Target, a CopY family transcriptional regulator from unclassified Theionarchaea: MITDRLGPLERTIMEVFWEKKQADARDVYFELNRKKKIAYTTINTTLTRLHKKGLLKRKLVKGRGGHRYIYTIAKSKPKYIDHVIGSTIDDLLMRFGTRTISYFSESLNLSEKDVEKLRARLKELSHE

Starting binder, a nanobody (VHH): EVQLVESGGGLVQAGGSLRLSCVASGIVLSNGASAWYRQPPGNERDWVATILNDRTKYADSVKGRFTVSRDNAKNTLYLQMNSLEPEDTATYYCWDRWDKIWGQGTLVTVSS

Computed backbone of the complex, before any changes:
Amino acid sequence: MITDRLGPLERTIMEVFWEKKQADARDVYFELNRKKKIAYTTINTTLTRLHKKGLLKRKLVKGRGGHRYIYTIAKSKPKYIDHVIGSTIDDLLMRFGTRTISYFSESLNLSEKDVEKLRARLKELSHE
Amino acid sequence: EVQLVESGGGLVQAGGSLRLSCVASGIVLSNGASAWYRQPPGNERDWVATILNDRTKYADSVKGRFTVSRDNAKNTLYLQMNSLEPEDTATYYCWDRWDKIWGQGTLVTVSS
Repeated sequence: MITDRLGPLERTIMEVFWEKKQADARDVYFELNRKKKIAYTTINTTLTRLHKKGLLKRKLVKGRGGHRYIYTIAKSKPKYIDHVIGSTIDDLLMRFGTRTISYFSESLNLSEKDVEKLRARLKELSHE
Repeated sequence: EVQLVESGGGLVQAGGSLRLSCVASGIVLSNGASAWYRQPPGNERDWVATILNDRTKYADSVKGRFTVSRDNAKNTLYLQMNSLEPEDTATYYCWDRWDKIWGQGTLVTVSS
């Protein structure tokens, strides 16, 4: 999951939203096409994917010209990064158990307090 | 609003099967680890199973009988419970590791 969280286009679009907070597909299209030609339909598909991943919220807005989605960020960039790091640690803990803790303790000279935090986290995941 | 809603509990005879569901709203279950816990009457809440990505882990007491799974498109966590025993009687809770939220629980009663 963590390794394929955001593809290149998804990341580029998220950087726009972390700066602007809110945009519709036309805003994103204009912003991205200043440097590189990207089809409008590709941008719409990617926005839908980011919404399904929980990174953008959207609201359907009805106007005289039809319906469009206005997208807003669901998660700040620091919060997203924290989530990615935390999920990676959890994956290592589920994959390798206490060996993950031993490696971090030795490689990073972790305090006993920090080691106990990792042990508690492993226990929450698998009761080891 | 953020919530986890369990369903599928009920009364079942020993040896029977049930499938529990936990529908999440306001969070995305596939962003982190999800788990099932259970609380037998008069006892503490016990861990049952965890799923993170394609990895699953089970308490020894349920291995081979219970299967945890997740449908990311429906944002739903499942627990398939087979070969139920009276000792499986409990309120079953869905838990999201990252947001640290619990559902309200669904009661499973296994009669002999």

The starting nanobody lies against a largely helical site. Its CDR2 meets target D90, D91, M94 and R95, its CDR1 reaches R5, H83 and S87, and its CDR3 touches H83, D90, R121 and E124. Residues are numbered sequentially along each chain, without an antibody numbering scheme, and all mutations are in the binder. Every structure and outcome here comes from comparing computed models, with nothing measured.

## Candidate 1: L52K

Binder L52, in CDR2, rests against target D90, D91 and M94. Is predicted binding impaired by L52K?

Result: Yes, impaired. The pose shifts, the lysine only grazes target E128, and binder T50 loses its hold on M94 and L125. Despite the nearby acids, this spot seems to need leucine's nonpolar bulk more than a positive charge.

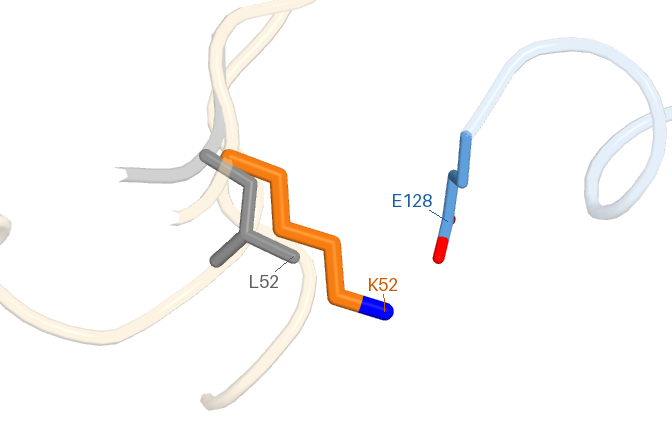
L52K near target E128, with the old binder laid onto the new pose; in close-ups the old side chain is gray, the new one orange and target residues blue. Throughout, dashed lines are the polar contacts of just the one model drawn; a bond that most other predictions lack is treated as absent in the text.

## Candidate 2: S30V/L52W

Binder S30, in CDR1, brushes target M1, while L52 lies on D90, D91 and M94. Which way does predicted binding move with S30V/L52W?

Result: Sharply downward. The model finds no reliable placement for the binder. Tryptophan may be too large for the leucine's space, though S30V could also contribute.

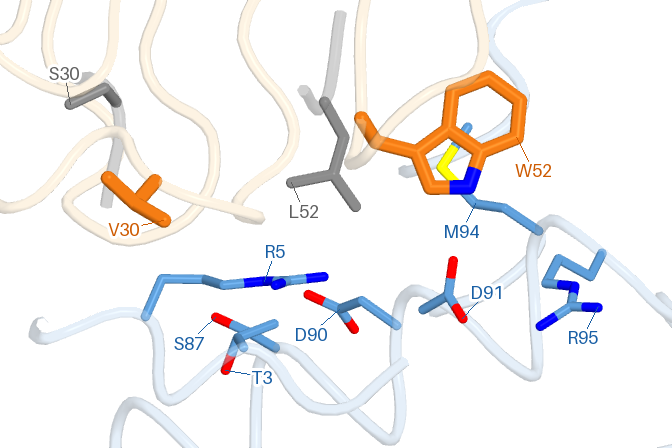
S30V/L52W with target R5, S87, D90, D91 and M94.

## Candidate 3: L52I/N53P

Next to L52 and its patch around target M94, binder N53 touches target M1. Is this binder improved by L52I/N53P?

Result: It appears not; predicted binding worsens, and the docking becomes uncertain. Isoleucine branches closer to the backbone than leucine, and proline restricts the loop, so either might distort CDR2.

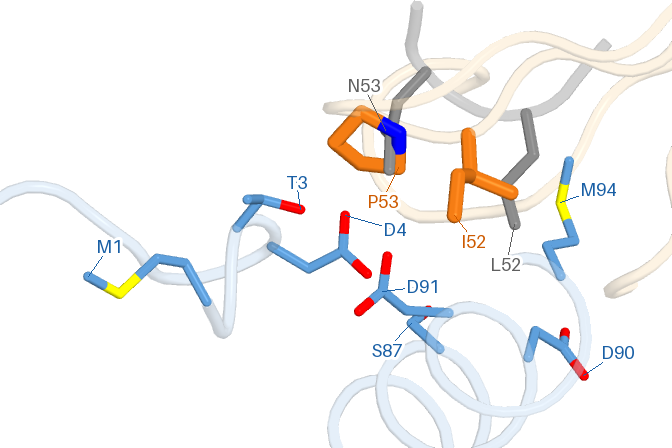
L52I/N53P with target M1, D90, D91 and M94.

## Candidate 4: L52I/R55K/K57G

Binder L52, R55 and K57 all contact target M94. R55 also forms a salt bridge with D91, and K57 with E128. Is L52I/R55K/K57G predicted to be beneficial, detrimental or neutral?

Result: Strongly detrimental. No dependable pose emerges. Disturbing so much of the cover over M94 is a plausible cause, but the mutations cannot be judged separately.

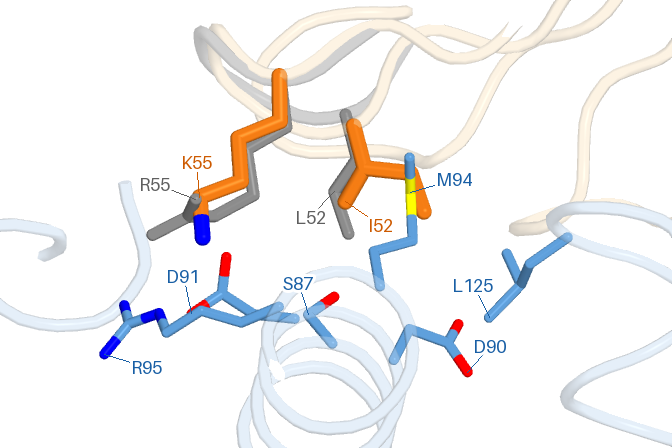
L52I and R55K, laid onto the earlier design's pose, with target D90, D91, M94 and R95.

## Candidate 5: G26L/N31F/R55N

In CDR1, binder G26 has no lasting contact, and N31 hydrogen-bonds to target R5, H83 and S87. R55 pairs with D91 but sits near the like charge of R95. Would G26L/N31F/R55N be expected to help or hurt the interaction?

Result: Help, and this becomes the running best. L26 skims target H51, K52 and G54. F31 lies against R5 and K53 and keeps the backbone bond to S87. N55 stays on M94, while binder D54 gains a salt bridge to R95. Added packing and relief of charge repulsion may both contribute.

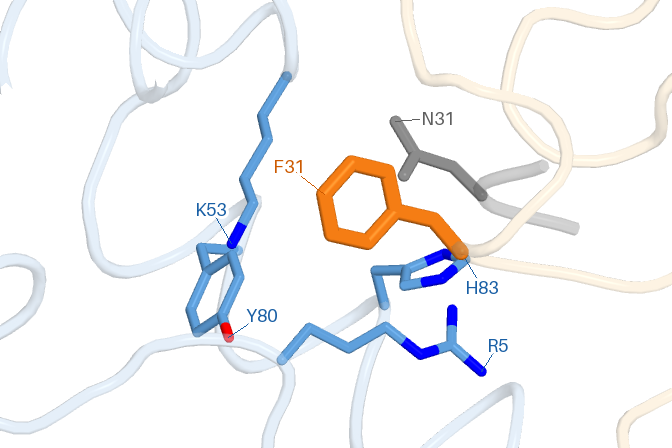
N31F with target R5, K53, Y80 and H83.

## Candidate 6: F31P/N55Y

Binder F31 leans on target R5 and K53, and N55 on M94. Should F31P/N55Y be considered a gain-of-binding variant?

Result: No, it is predicted to lose binding. P31 touches only S87, without the backbone hydrogen bond. Y55 bonds to R95 but leaves M94. Lost packing at either position could explain the decline.

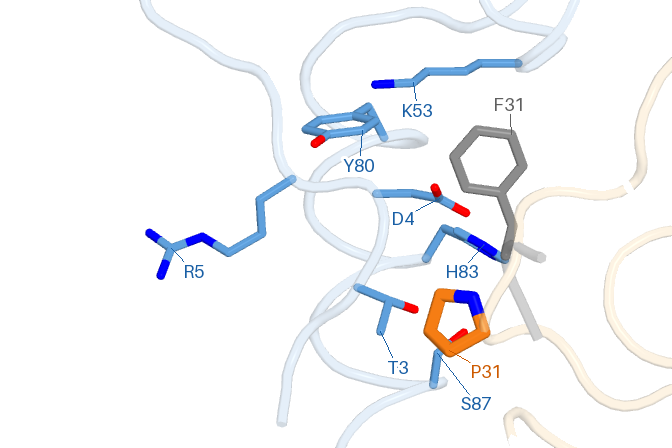
F31P with target R5, K53, H83 and S87.

## Candidate 7: D54Y/R97K

Binder D54 pairs with target R95 but lies near the acidic D91. R97, in CDR3, forms salt bridges with D90 and E124. Is predicted binding impaired by D54Y/R97K?

Result: No, it is about preserved, and the running best stands. K97 keeps the same salt bridges, suggesting that either positive side chain can serve. Y54 makes no lasting contact, perhaps giving up an attraction and a repulsion that roughly cancel.

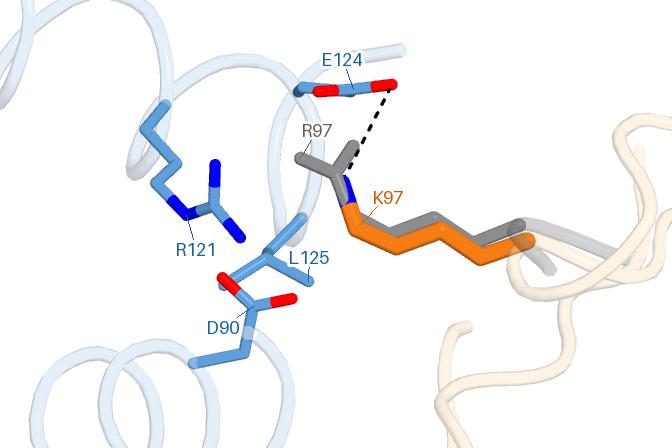
R97K with target D90, R121, E124 and L125.

## Candidate 8: N55V/K57R

Binder N55 touches target M94. K57 lies on M94 and S126 and pairs with E128. In which direction does N55V/K57R move predicted binding?

Result: Upward, and both mutations carry forward. V55 contacts M94 and R95. R57 keeps the lysine's packing and, in place of the salt bridge, hydrogen-bonds to the M94 backbone. Together they probably grip this part of the target more closely.

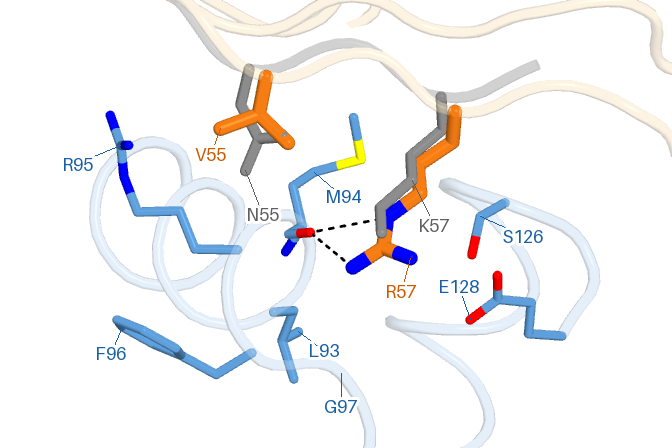
N55V/K57R with target M94, R95, S126 and E128.

## Candidate 9: V55G

Binder V55 sits against target M94 and R95. Is this binder improved by V55G?

Result: It appears not; predicted binding worsens greatly, and the model no longer places the binder with confidence. Glycine removes the side chain and loosens the backbone, so both packing and CDR2 shape may suffer.

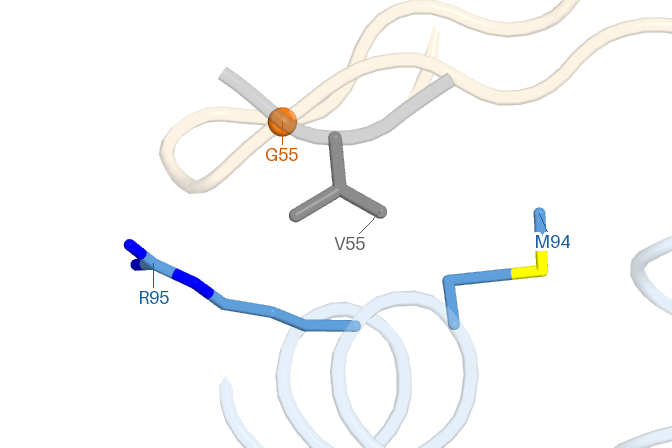
V55G with target M94 and R95.

## Candidate 10: I27V

Binder I27, in CDR1, touches target K52, and their backbones share a hydrogen bond. Which label fits I27V in the prediction: beneficial, detrimental or neutral?

Result: Neutral, so I27 stays. Valine keeps the backbone bond and contacts K52 and K53. Isoleucine's extra carbon apparently adds little.

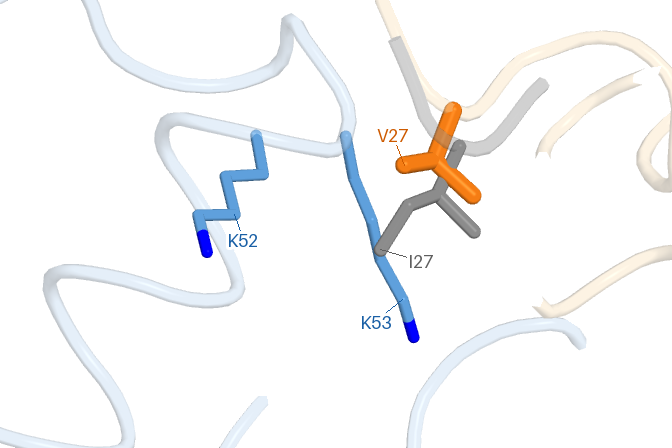
I27V with target K52 and K53.

## Candidate 11: V28T

Binder V28, in CDR1, makes only glancing contact with target K53. Would V28T be expected to help or hurt?

Result: Help, by a large margin, giving a new running best. Threonine is close to valine in shape, but its hydroxyl can hydrogen-bond to the K53 backbone. Binder L26 now settles on H51 and F31 on L55, although I27 loses its backbone bond to K52. The new bond likely anchors CDR1 in a better position.

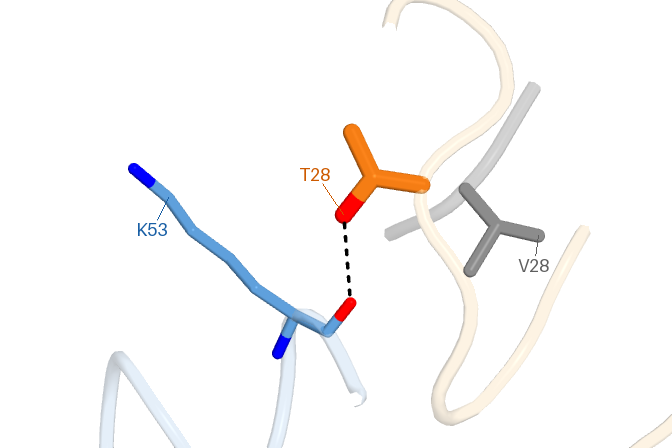
V28T with target K53.

## Candidate 12: N53S/V55A/D99Y

In the running best, binder N53 hydrogen-bonds to target D91, V55 covers M94 and R95, and D99 in CDR3 pairs with K75. Does N53S/V55A/D99Y count as a gain-of-binding variant?

Result: No, it is predicted to lose a great deal of binding. S53 gives up D91, while A55 keeps valine's partners. Y99 trades the salt bridge for bonds to the K52 and K53 backbone, and binder W98 loses contact with R5 and Y80. The new bonds seem not to repay these losses, though no single mutation can be blamed.

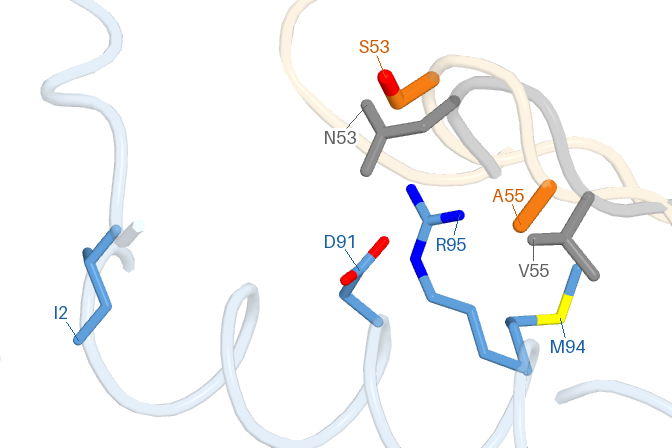
N53S and V55A with target D91, M94 and R95.

## Candidate 13: T50D

Binder T50, in CDR2, touches target M94 and hydrogen-bonds to the L125 backbone. Is predicted binding impaired by T50D?

Result: Yes, severely. D50 still meets M94, but the L125 bond disappears, as does the bond from binder R57 to M94. Aspartate cannot donate a hydrogen bond as threonine's hydroxyl does, and its charge probably sits poorly beside methionine.

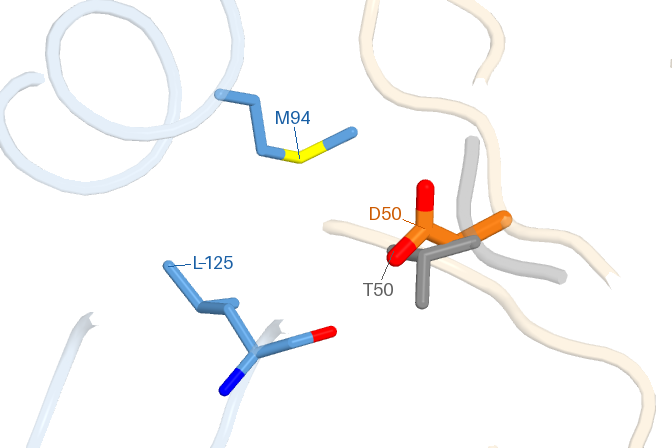
T50D with target M94 and L125.

## Candidate 14: I27F/R57F

Binder I27 now only brushes target K52 and K53. R57 lies on M94 and S126 and bonds to the M94 backbone. Which way does predicted binding go with I27F/R57F?

Result: Steeply downward. F57 keeps the packing but cannot make the hydrogen bond. F27 finds no stable partner, and binder T28 loses its bond to K53. Damage in either loop could be responsible.

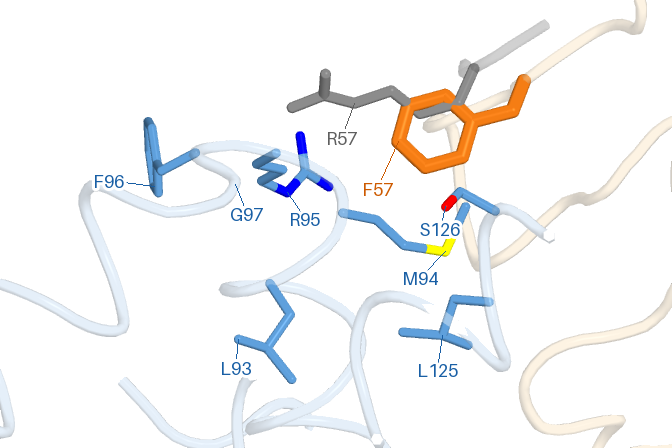
R57F with target M94, R95, L125 and S126.

## Candidate 15: T28I

Binder T28 hydrogen-bonds to the backbone of target K53. Is this binder improved by T28I?

Result: It appears not; predicted binding worsens. Isoleucine hardly reaches K53, and CDR1 returns to much the contacts it had with valine: I27 regains K52, while L26 leaves H51 and F31 leaves L55. This supports the hydroxyl as the source of threonine's advantage.

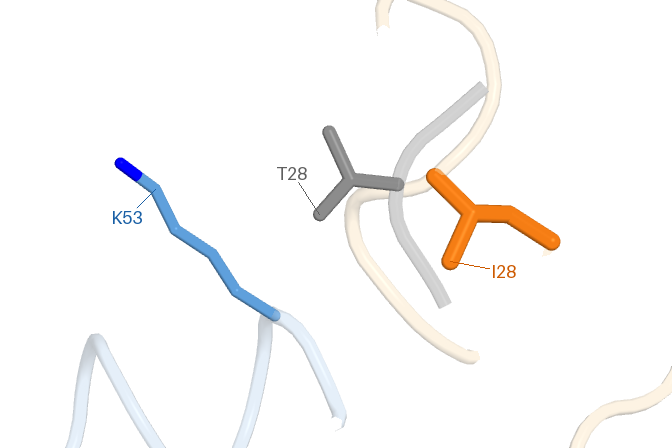
T28I with target K53.

## Candidate 16: G32F/R97Q

Binder G32, in CDR1, lightly touches target S87, and R97 bridges D90 and E124. Is G32F/R97Q expected to be beneficial, detrimental or neutral?

Result: Highly detrimental. Q97 loses the salt bridges. F32 gains contact with H83 and S87, but the bonds from binder T28 to K53 and F31 to S87 break. The missing charge and crowding in CDR1 are both plausible causes.

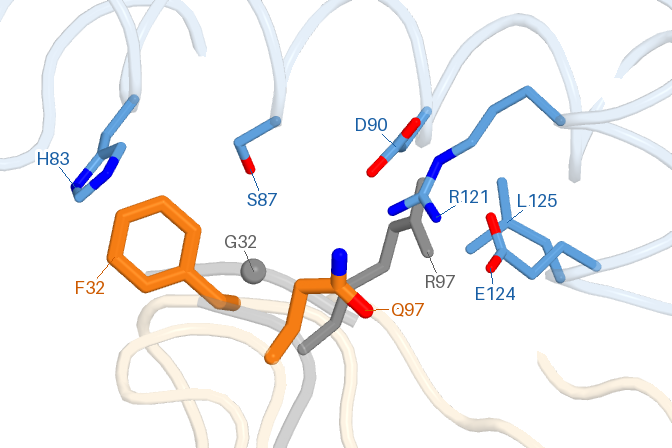
G32F/R97Q with target H83, S87, D90 and E124.

## What the predictions favor

The best design overall is candidate 11, which carries G26L/V28T/N31F/R55V/K57R. Its interface is modelled with confidence, and its predicted binding is far better than that of the starting nanobody.

Final sequence: EVQLVESGGGLVQAGGSLRLSCVASLITLSFGASAWYRQPPGNERDWVATILNDVTRYADSVKGRFTVSRDNAKNTLYLQMNSLEPEDTATYYCWDRWDKIWGQGTLVTVSS

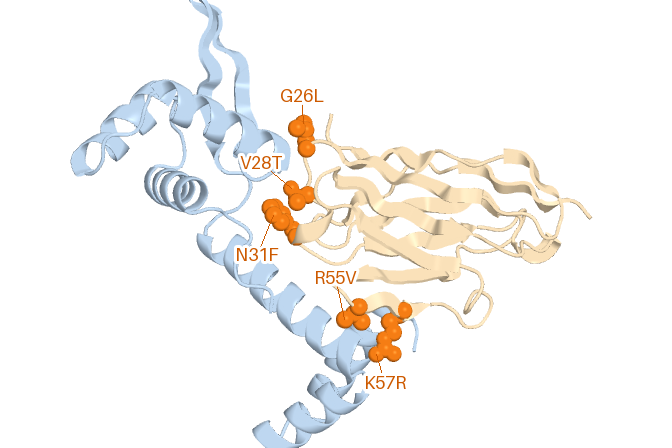
The whole final complex, with the target pale blue, the binder pale orange and side chains that differ from the start as orange spheres.

Around target M94, the predictions favor close packing backed by hydrogen bonds to the target's backbone. Binder L52 and V55 supply nonpolar surface, T50 bonds to L125, and R57 bonds to M94. Lysine at 52, glycine at 55 and aspartate at 50 each lower predicted binding on their own, and every candidate that replaces L52 fares worse.

At target H51 to L55, the clearest preference is a small hydroxyl-bearing side chain at binder position 28, where threonine outperforms valine and isoleucine. L26 and F31 add packing nearby, although their separate contributions are untested. Position 27 accepted valine in place of isoleucine.

In CDR3, the models favor a positive side chain at 97 between target D90 and E124. W98, never mutated, covers R5, Y80, H83 and V84, and D99 pairs with K75. Proline at 31 or 53 and new aromatics at 27, 32, 55, 57 or 99 call for caution: each appears only in losing combinations, so its own effect remains uncertain.